# Side-chain swaps in a minibinder against a Streptomyces PknH-like domain

A loop tyrosine, flanked by an isoleucine and a valine, marked the binding site on the target, a PknH-like extracellular domain-containing protein from Streptomyces.

Target sequence: MDPNVVPGSVLKTYLPTNHTLPTGWKLSSVFKEADSGPTQLPRSPAPSPTVLPDCDQLAGHGTGAAVGSPAAYAGVGVVDSSAHEVGVAVNSYPASEAAEVLSRLKVLEGICGTTYEPNSSGLLANPVTVTVSAVDGPGEGGVLVKVDRKIYVGQEFVVMQIGDRVLSVTSDNKYGGFADVVALAKAIAPRVK

Starting binder, a helical design of 63 residues: GSSFFENDVKFIYSLYDYILEKQLEEEDDQRAAYEEFMRRYGSEEMEELGRRGFEVFLRRIKE

In silico complex, binder last:
Amino acid sequence: MDPNVVPGSVLKTYLPTNHTLPTGWKLSSVFKEADSGPTQLPRSPAPSPTVLPDCDQLAGHGTGAAVGSPAAYAGVGVVDSSAHEVGVAVNSYPASEAAEVLSRLKVLEGICGTTYEPNSSGLLANPVTVTVSAVDGPGEGGVLVKVDRKIYVGQEFVVMQIGDRVLSVTSDNKYGGFADVVALAKAIAPRVK
Amino acid sequence: GSSFFENDVKFIYSLYDYILEKQLEEEDDQRAAYEEFMRRYGSEEMEELGRRGFEVFLRRIKE
């Protein structure tokens, strides 16, 4: 076993509970984890340099954002006082792969920028704009990624690297606004080891 | 956990496209389309999602 990989049952203990969540937040799901053979997981192929990155897939993932296959995973849903649903996940990676996740996210705005999704008629008419900014945190720090889909459902998520773990906190605006994922991520991050 | 939002987001997209495809200009007509969509494709479990999603739709098309 790669000594840098933490199993899902341990990662689950880093997730918030109703006792440790900030005021106004509560759990909205059961805990989930994948306690698989962490060094044995197949790696996803990297995108070809001649193919546009899968910005929609990246924006649509609430966990493990963007790159590779995590060796272990734990996650839970939470909800704020305005009923915004938020996904919280901690992924564990083999040595140096957590840093690759952050590195790829940091260049995402320059690669994705504005792309177009098909509308109901199949025309690529629905703009999707991706922006990325830095977020302070424990460990190696993180990024805030925003996916703006105009009238459709957009996403905002924070990804923080803490050693060989990656914390992700994801919100969408299906109910009119976003939860404060930066504040929530900062509150959770000290628990991640 | 990786699909916490996927089914809800797809439902909202379908609702919005259903209304937009009809090219309706008046709110009363848009509401009638929303109600028809919920009758044909909704469920008791989706009632709150549909209602809140339509309220957001009306706000966003005015912006």
């Amino acid at each position: 076993m790669d000594p840098n990989v933490v199993p899902g049952s341990v990662l689950k203990t880093y997730l918030p509970t109703n006792h440790t969540l900030p005021t106004g937040w509560k759990l909205s799901s059961v805990f989930k984890e994948a306690d698989s053979g962490p060094t044995q997981l197949p790696r996803s192929p990297a995108p070809s340099p001649t193919v546009l990155p899968d910005c929609d897939q990246l924006a649509g993932h609430g966990t493990g954002a963007a790159v590779g296959s995590p060796a272990a995973y734990a996650g839970v849903g939470v909800v704020d006082s305005s009923a915004h649903e938020v996904g919280v996940a901690v992924n564990s990676y083999p040595a140096s792969e957590a840093a690759e996740v952050l590195s790829r996210l940091k260049v995402l705005e320059g690669i994705c920028g504005t792309t177009y999704e098909p509308n109901s008629s199949g025309l690529l008419a629905n703009p999707v704009t991706v922006t990325v900014s830095a977020v302070d945190g424990p460990g190696e720090g993180g990024v805030l990624v925003k996916v703006d889909r105009k009238i459709y459902v957009g996403q905002e998520f924070v990804v923080m690297q803490i050693g060989d773990r990656v914390l992700s906190v994801t919100s969408d605006n299906k109910y009119g606004g976003f939860a404060d994922v930066v504040a929530l991520a900062k509150a959770i991050a000290p628990r991640v080891k | 956990g990786s699909s916490f939002f996927e089914n809800d987001v797809k439902f909202i997209y379908s609702l919005y496209d259903y209304i937009l495809e009809k090219q309706l200009e008046e709110e009363d007509d848009q509401r009638a389309a929303y109600e028809e969509f919920m009758r044909r494709y909704g469920s008791e479990e989706m009632e709150e999602l549909g209602r809140r999603g339509f309220e957001v739709f009306l706000r966003r098309i005015k912006e």

All structures and changes in binding described here were computed, not measured. Each variant was compared with the parent sequence, meaning the best design up to that point.

## 1. F5T, Y16K, R52Y, R60E

Binder Phe5 lay on target residues Glu85 to Gly87 and Asp172, Tyr16 on Ile151 and Tyr152, and Arg52 on Tyr175. Binder Arg60 hydrogen-bonded to the target backbone at Ile151, Tyr152 and Asn173. Together, the swaps were predicted to reduce affinity greatly. No reliable pose emerged, though a glutamate would plausibly be repelled by backbone carbonyls that suited arginine.

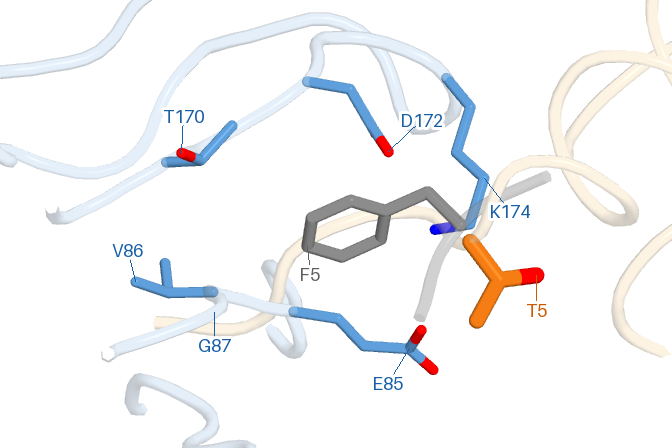
F5T laid onto the parent pose, with the old side chain gray, the new one orange, and target residues including Glu85, Val86 and Asp172 blue. Here and below, any dashes link polar atoms that lie close in one sampled model; some don't hold up in repeat predictions, and the text doesn't count them.

## 2. F5K, Y16L, D17M, G53E

Besides Phe5 and Tyr16, this variant replaced binder Asp17, which hydrogen-bonded to target Tyr152, and Gly53, which grazed target Lys174. Afterwards, the binder was expected to hold on far more loosely than the parent sequence. Its placement was uncertain, and the loss of two rings and a hydrogen-bond acceptor was only a possible cause.

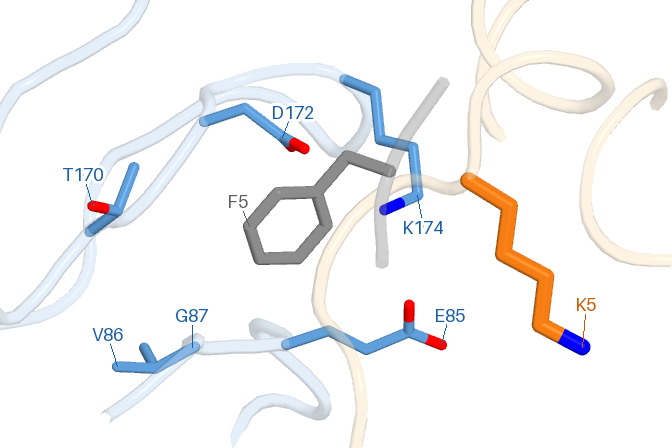
F5K overlaid on the parent pose, near target Glu85, Val86, Gly87 and Asp172.

## 3. R60A

Binder Arg60, on helix 3, rested against target Ile151 and bonded to the Asn173 side chain as well as the loop backbone. The R60A variant probably bound far worse, according to the prediction. It had no dependable pose, but this lone swap suggested that the arginine's reach and hydrogen-bond donors anchored the helix.

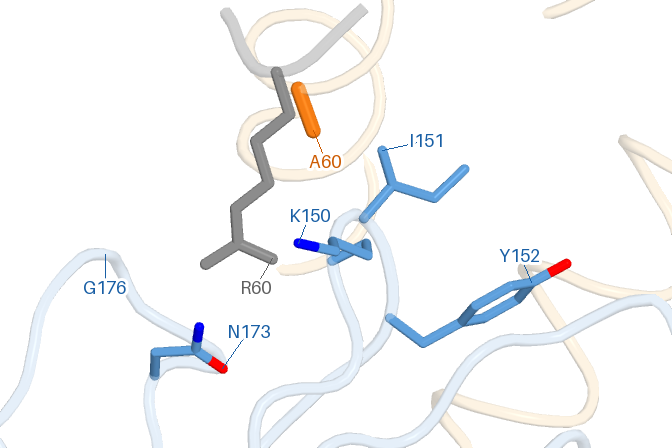
R60A beside target Ile151, Tyr152 and Asn173.

## 4. D8R, Y16F, E21L, L49G

Binder Asp8 touched target Lys174 near the like-charged Glu85, and Tyr16 covered target Ile151 and Tyr152. Binder Glu21 hydrogen-bonded to target Ser120, while Leu49 met target Lys174 and Tyr175. The combination was computed to be strongly affinity-reducing. The complex could not be modelled with confidence, and any benefit from reversing the charge at position 8 was apparently outweighed.

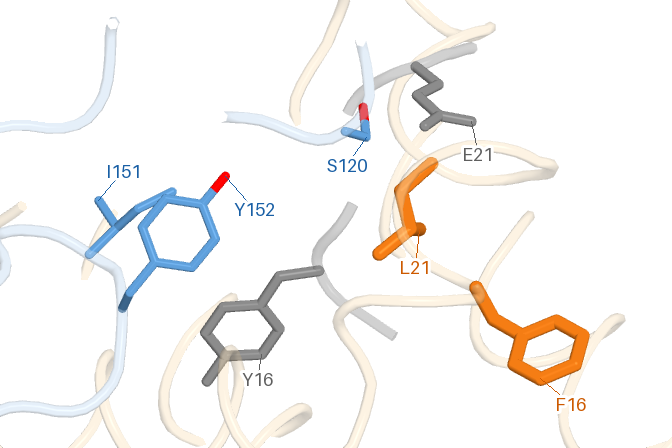
Y16F and E21L on the parent pose, with target Ser120, Ile151 and Tyr152.

## 5. S2D, L20F, G53V, R60K

Arg60 was swapped along with three lightly engaged binder residues: Ser2 by target Thr63, Leu20 by target Ile151 and Tyr152, and Gly53 by target Lys174. The predicted grip was much looser than that of the parent sequence. No trustworthy pose was found. Lysine kept the charge but may have lacked arginine's spread of donors, although the other swaps could also have contributed.

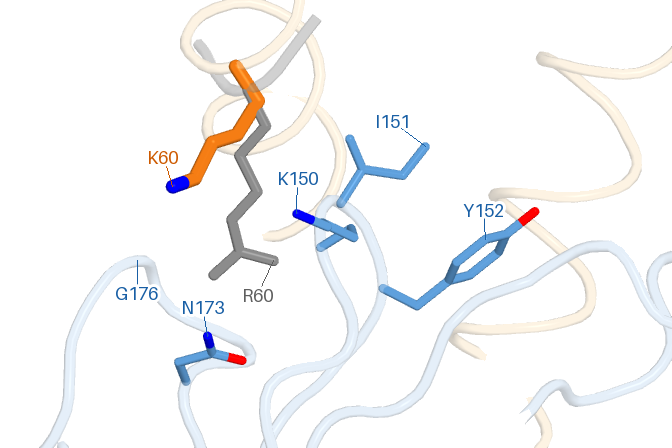
R60K superimposed on the parent pose, by target Ile151, Tyr152 and Asn173.

## 6. F5Y, V9I, I12Y, V56Y

Binder Phe5 sat on the target's strands, Val9 and Ile12 on target Val153, and Val56 on target Tyr175 and Gly176. The variant was predicted to bind worse. Every swap added bulk, so crowding was conceivable, but there was no reliable structure to show it.

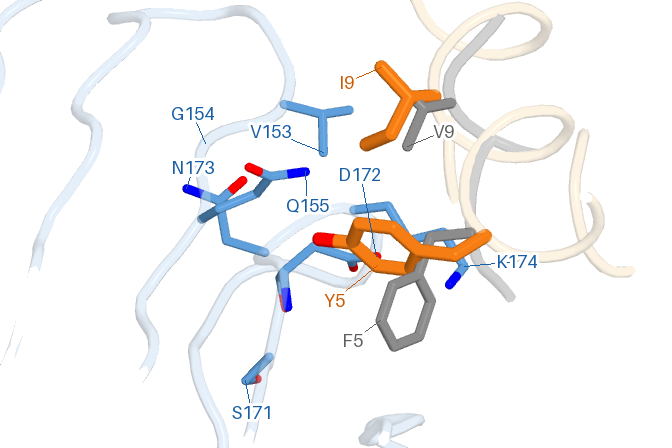
F5Y and V9I on the parent pose, with target Val153, Asp172 and Lys174.

## 7. G1D, F4Y, R52K, R60K

Binder Gly1 and Phe4 brushed target Lys32 and Ser29, respectively. Binder Arg52 leaned on target Tyr175, and Arg60 held the target's loop backbone. These swaps amounted to an affinity-reducing change in the calculation. The pose was unresolved, and lysine at position 60 was again a suspect without being isolated.

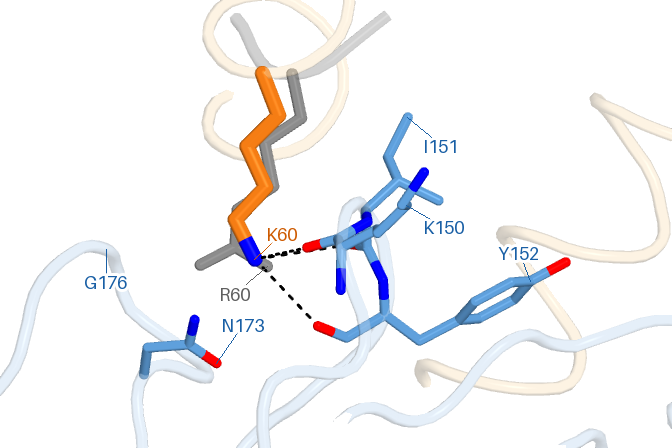
R60K among target Lys150, Ile151, Tyr152 and Asn173.

## 8. E21A

Binder Glu21, on helix 1, formed a hydrogen bond with target Ser120. After E21A, the binder was predicted to hold on more loosely than the parent sequence. Although its position was uncertain, alanine could not make that bond, which suggested that a polar link to this loop was useful.

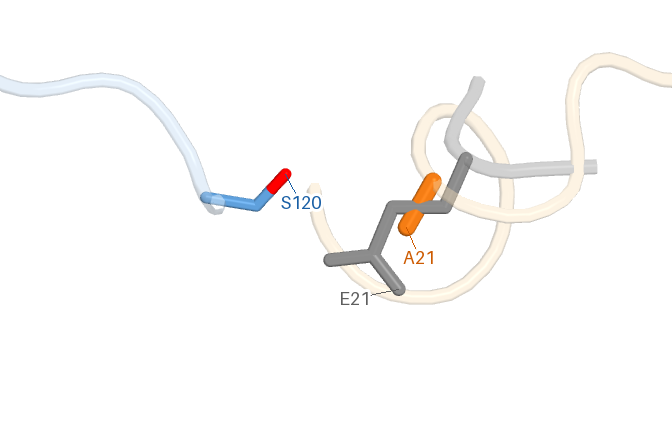
E21A next to target Ser120.

## 9. E21D, G53E, R59H, R60L

Binder Glu21 and Arg60 supplied hydrogen bonds, whereas Gly53 only skimmed target Lys174, and Arg59 target Tyr175 and Gly176. The computed result was much weaker binding. No convincing pose came with it, but the drop was consistent with the earlier removal of Arg60 alone.

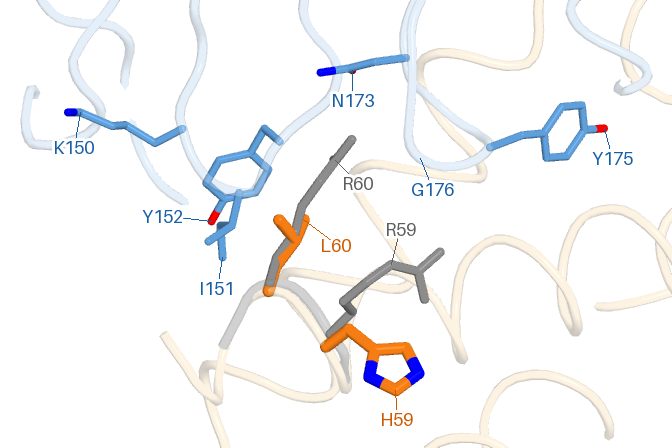
R60L and R59H laid onto the parent pose, near target Ile151, Asn173, Tyr175 and Gly176.

## 10. F4Y

Phe4, in the binder's opening loop, made only glancing contact with target Ser29. F4Y was predicted to be an affinity-neutral change, and the starting design remained the parent sequence. The tyrosine settled against target Thr63 and Gly87. The site seemed to tolerate either ring, with no clear gain from the hydroxyl.

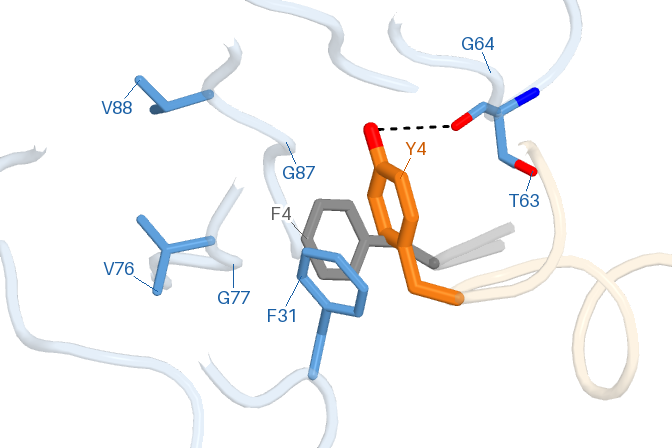
F4Y with target Thr63, Val76, Gly77 and Gly87.

## 11. Y13N

Binder Tyr13, on helix 1, lay against target Tyr152 and Val153 and hydrogen-bonded to target Arg149 and the Val153 backbone. After Y13N, the modelled binder held on far more tightly, and this variant became the parent sequence.

Asn13 kept the packing and the backbone bond but gave up Arg149. Binder Val9, Ile12 and Leu20 gained contact with target Asp172, Lys174 and Tyr152, respectively, while target Ser120 lost its packing with binder Asp17 and its bond to Glu21. The smaller side chain probably let the helix seat more closely along the target.

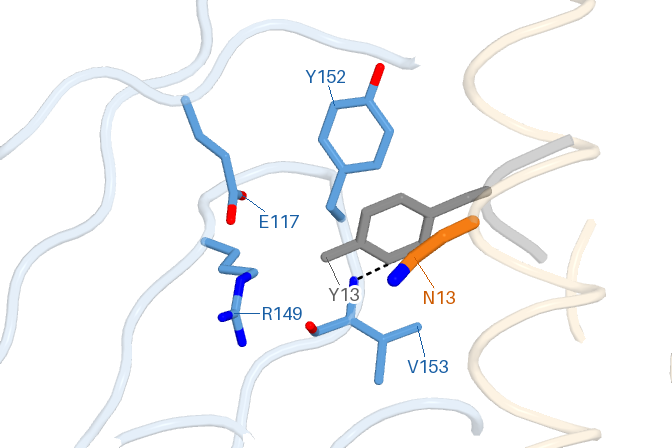
Y13N beside target Glu117, Arg149, Tyr152 and Val153.

## 12. R60I

In the new parent sequence, binder Arg60 touched target Ile151 and hydrogen-bonded to its backbone and to target Asn173. By the prediction, the R60I variant probably bound worse. Isoleucine kept the Ile151 contact but none of the bonds, and new bonds from binder Glu21 to target Ser120 and Ser121 did not compensate. Nonpolar contact alone appeared insufficient at position 60.

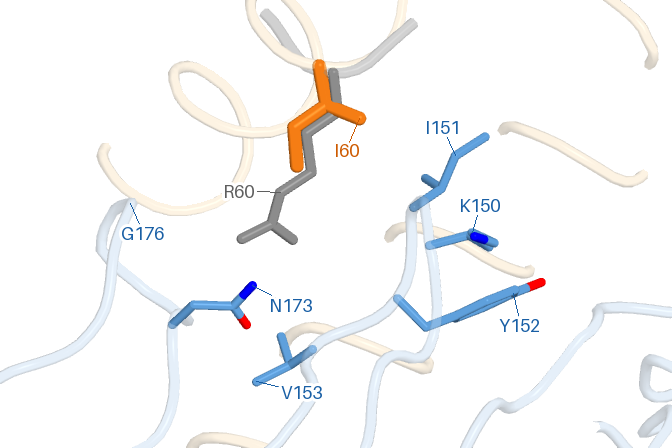
R60I with target Ile151, Tyr152, Val153 and Asn173.

## 13. F5D, D17L, E21I, R60K

Binder Phe5 covered target Glu85 and Val86. The others made hydrogen bonds: Asp17 to target Ser120 and Tyr152, Glu21 to target Asn119 and Ser121, and Arg60 to target Ile151 and Asn173. The set was computed to lower affinity sharply.

The binder shifted, leaving Asp5 and Ile21 without stable partners. Its Leu17 met target Pro49 and Pro118, and its Lys60 still touched target Ile151 but bonded to the Lys150 backbone. Lost polar links and an acid introduced near target Glu85 may both have hurt.

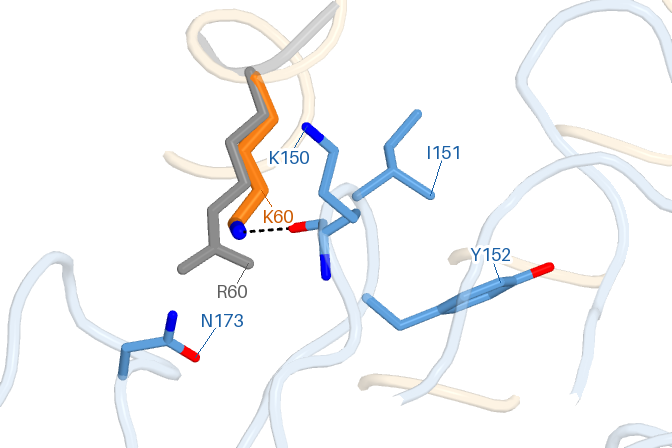
R60K with the parent binder laid onto the new pose, near target Lys150, Ile151, Tyr152 and Asn173.

## 14. G1L, D17L, L20S, R52V

Binder Gly1 had no lasting contact, Asp17 bonded to target Ser120 and Tyr152, Leu20 rested on that tyrosine, and Arg52 lay on target Tyr175. With these swaps, the expected hold was far looser than that of the parent sequence.

Binder Leu1 reached target Tyr73 and Val52 stayed on Tyr175, but binder Leu17 and Ser20 scarcely met the target. Loss of the bonds and packing around target Tyr152 was the likeliest cause, though no swap was tested alone.

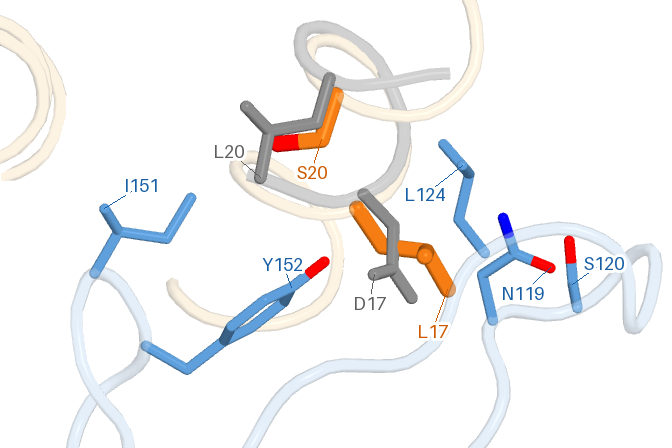
D17L and L20S with target Asn119, Ser120, Ile151 and Tyr152.

## 15. S2L, N7Q, I12V, E35R

Binder Ile12 touched target Val153 and Lys174, while binder Ser2, Asn7 and Glu35 had no persistent target partners. The variant was predicted to bind better and became the parent sequence, with all four swaps carried forward.

Binder Leu2 now lay on target Tyr73 and Gly75, Val12 kept only target Val153, and Gln7 and Arg35 stayed off the interface. The added nonpolar contact on the strand was a plausible reason, but its share could not be separated from the rest.

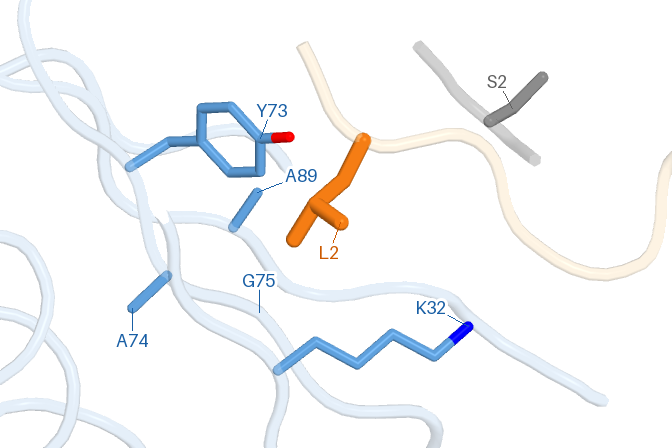
S2L with the parent binder overlaid on the new pose, by target Tyr73, Ala74 and Gly75.

## 16. F4N

Binder Phe4 by now lay across target Gly75, Val76, Gly77 and Gly87. F4N was modelled as an affinity-reducing change and was not kept. Asn4 found no regular partner. Binder Leu2 lost target Tyr73, Arg60 lost its bond to the target Tyr152 backbone, and Glu21 traded target Asn119 for Ser120, which binder Asp17 also now leaned on. The glycines probably offered a flat surface better suited to a ring than to a small amide.

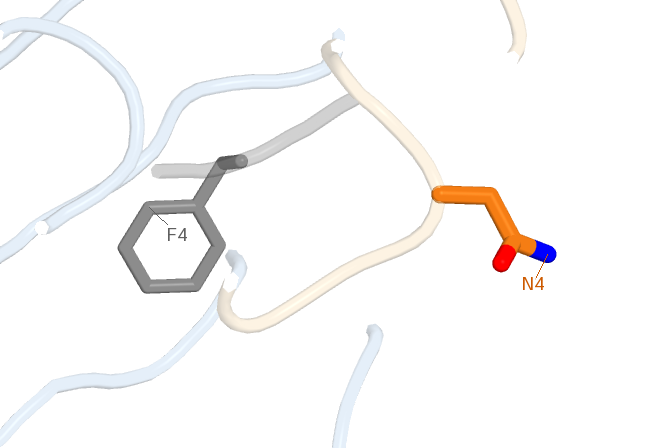
F4N with the parent binder laid onto the new pose and no target residue near enough to draw.

## The final design and what the target favored

The best design was variant 15, carrying S2L, N7Q, I12V, Y13N and E35R. It was predicted to bind far better than the start, with a confidently modelled interface.

Final sequence: GLSFFEQDVKFVNSLYDYILEKQLEEEDDQRAAYREFMRRYGSEEMEELGRRGFEVFLRRIKE

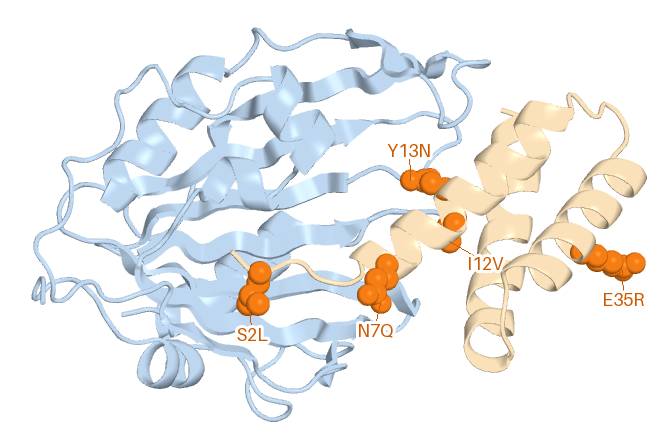
The final complex, with the target pale blue, the binder pale orange and side chains that differ from the start as orange spheres.

The predictions favored a binder built around target Ile151, Tyr152 and Val153. At binder position 60 they favored arginine, which bonded to that backbone and to target Asn173, and every variant replacing it fared worse. At position 13, a small asparagine that kept the backbone bond was much preferred to tyrosine. Binder Val9, Val12, Tyr16 and Leu20 supplied the surrounding packing, while Leu49, Arg52 and Val56 covered target Tyr175, although none of these was changed alone.

Toward the target loop from Asn119 to Ser121, the predictions favored hydrogen-bonding side chains: glutamate at binder position 21 and, less certainly, aspartate at 17. Over the target's strands they favored an aromatic ring at binder position 4, with Leu2 and Phe5 supported only by combined swaps. They disfavored a small polar residue at position 4, nonpolar replacements for the acids at 17 and 21, and above all the loss of Arg60.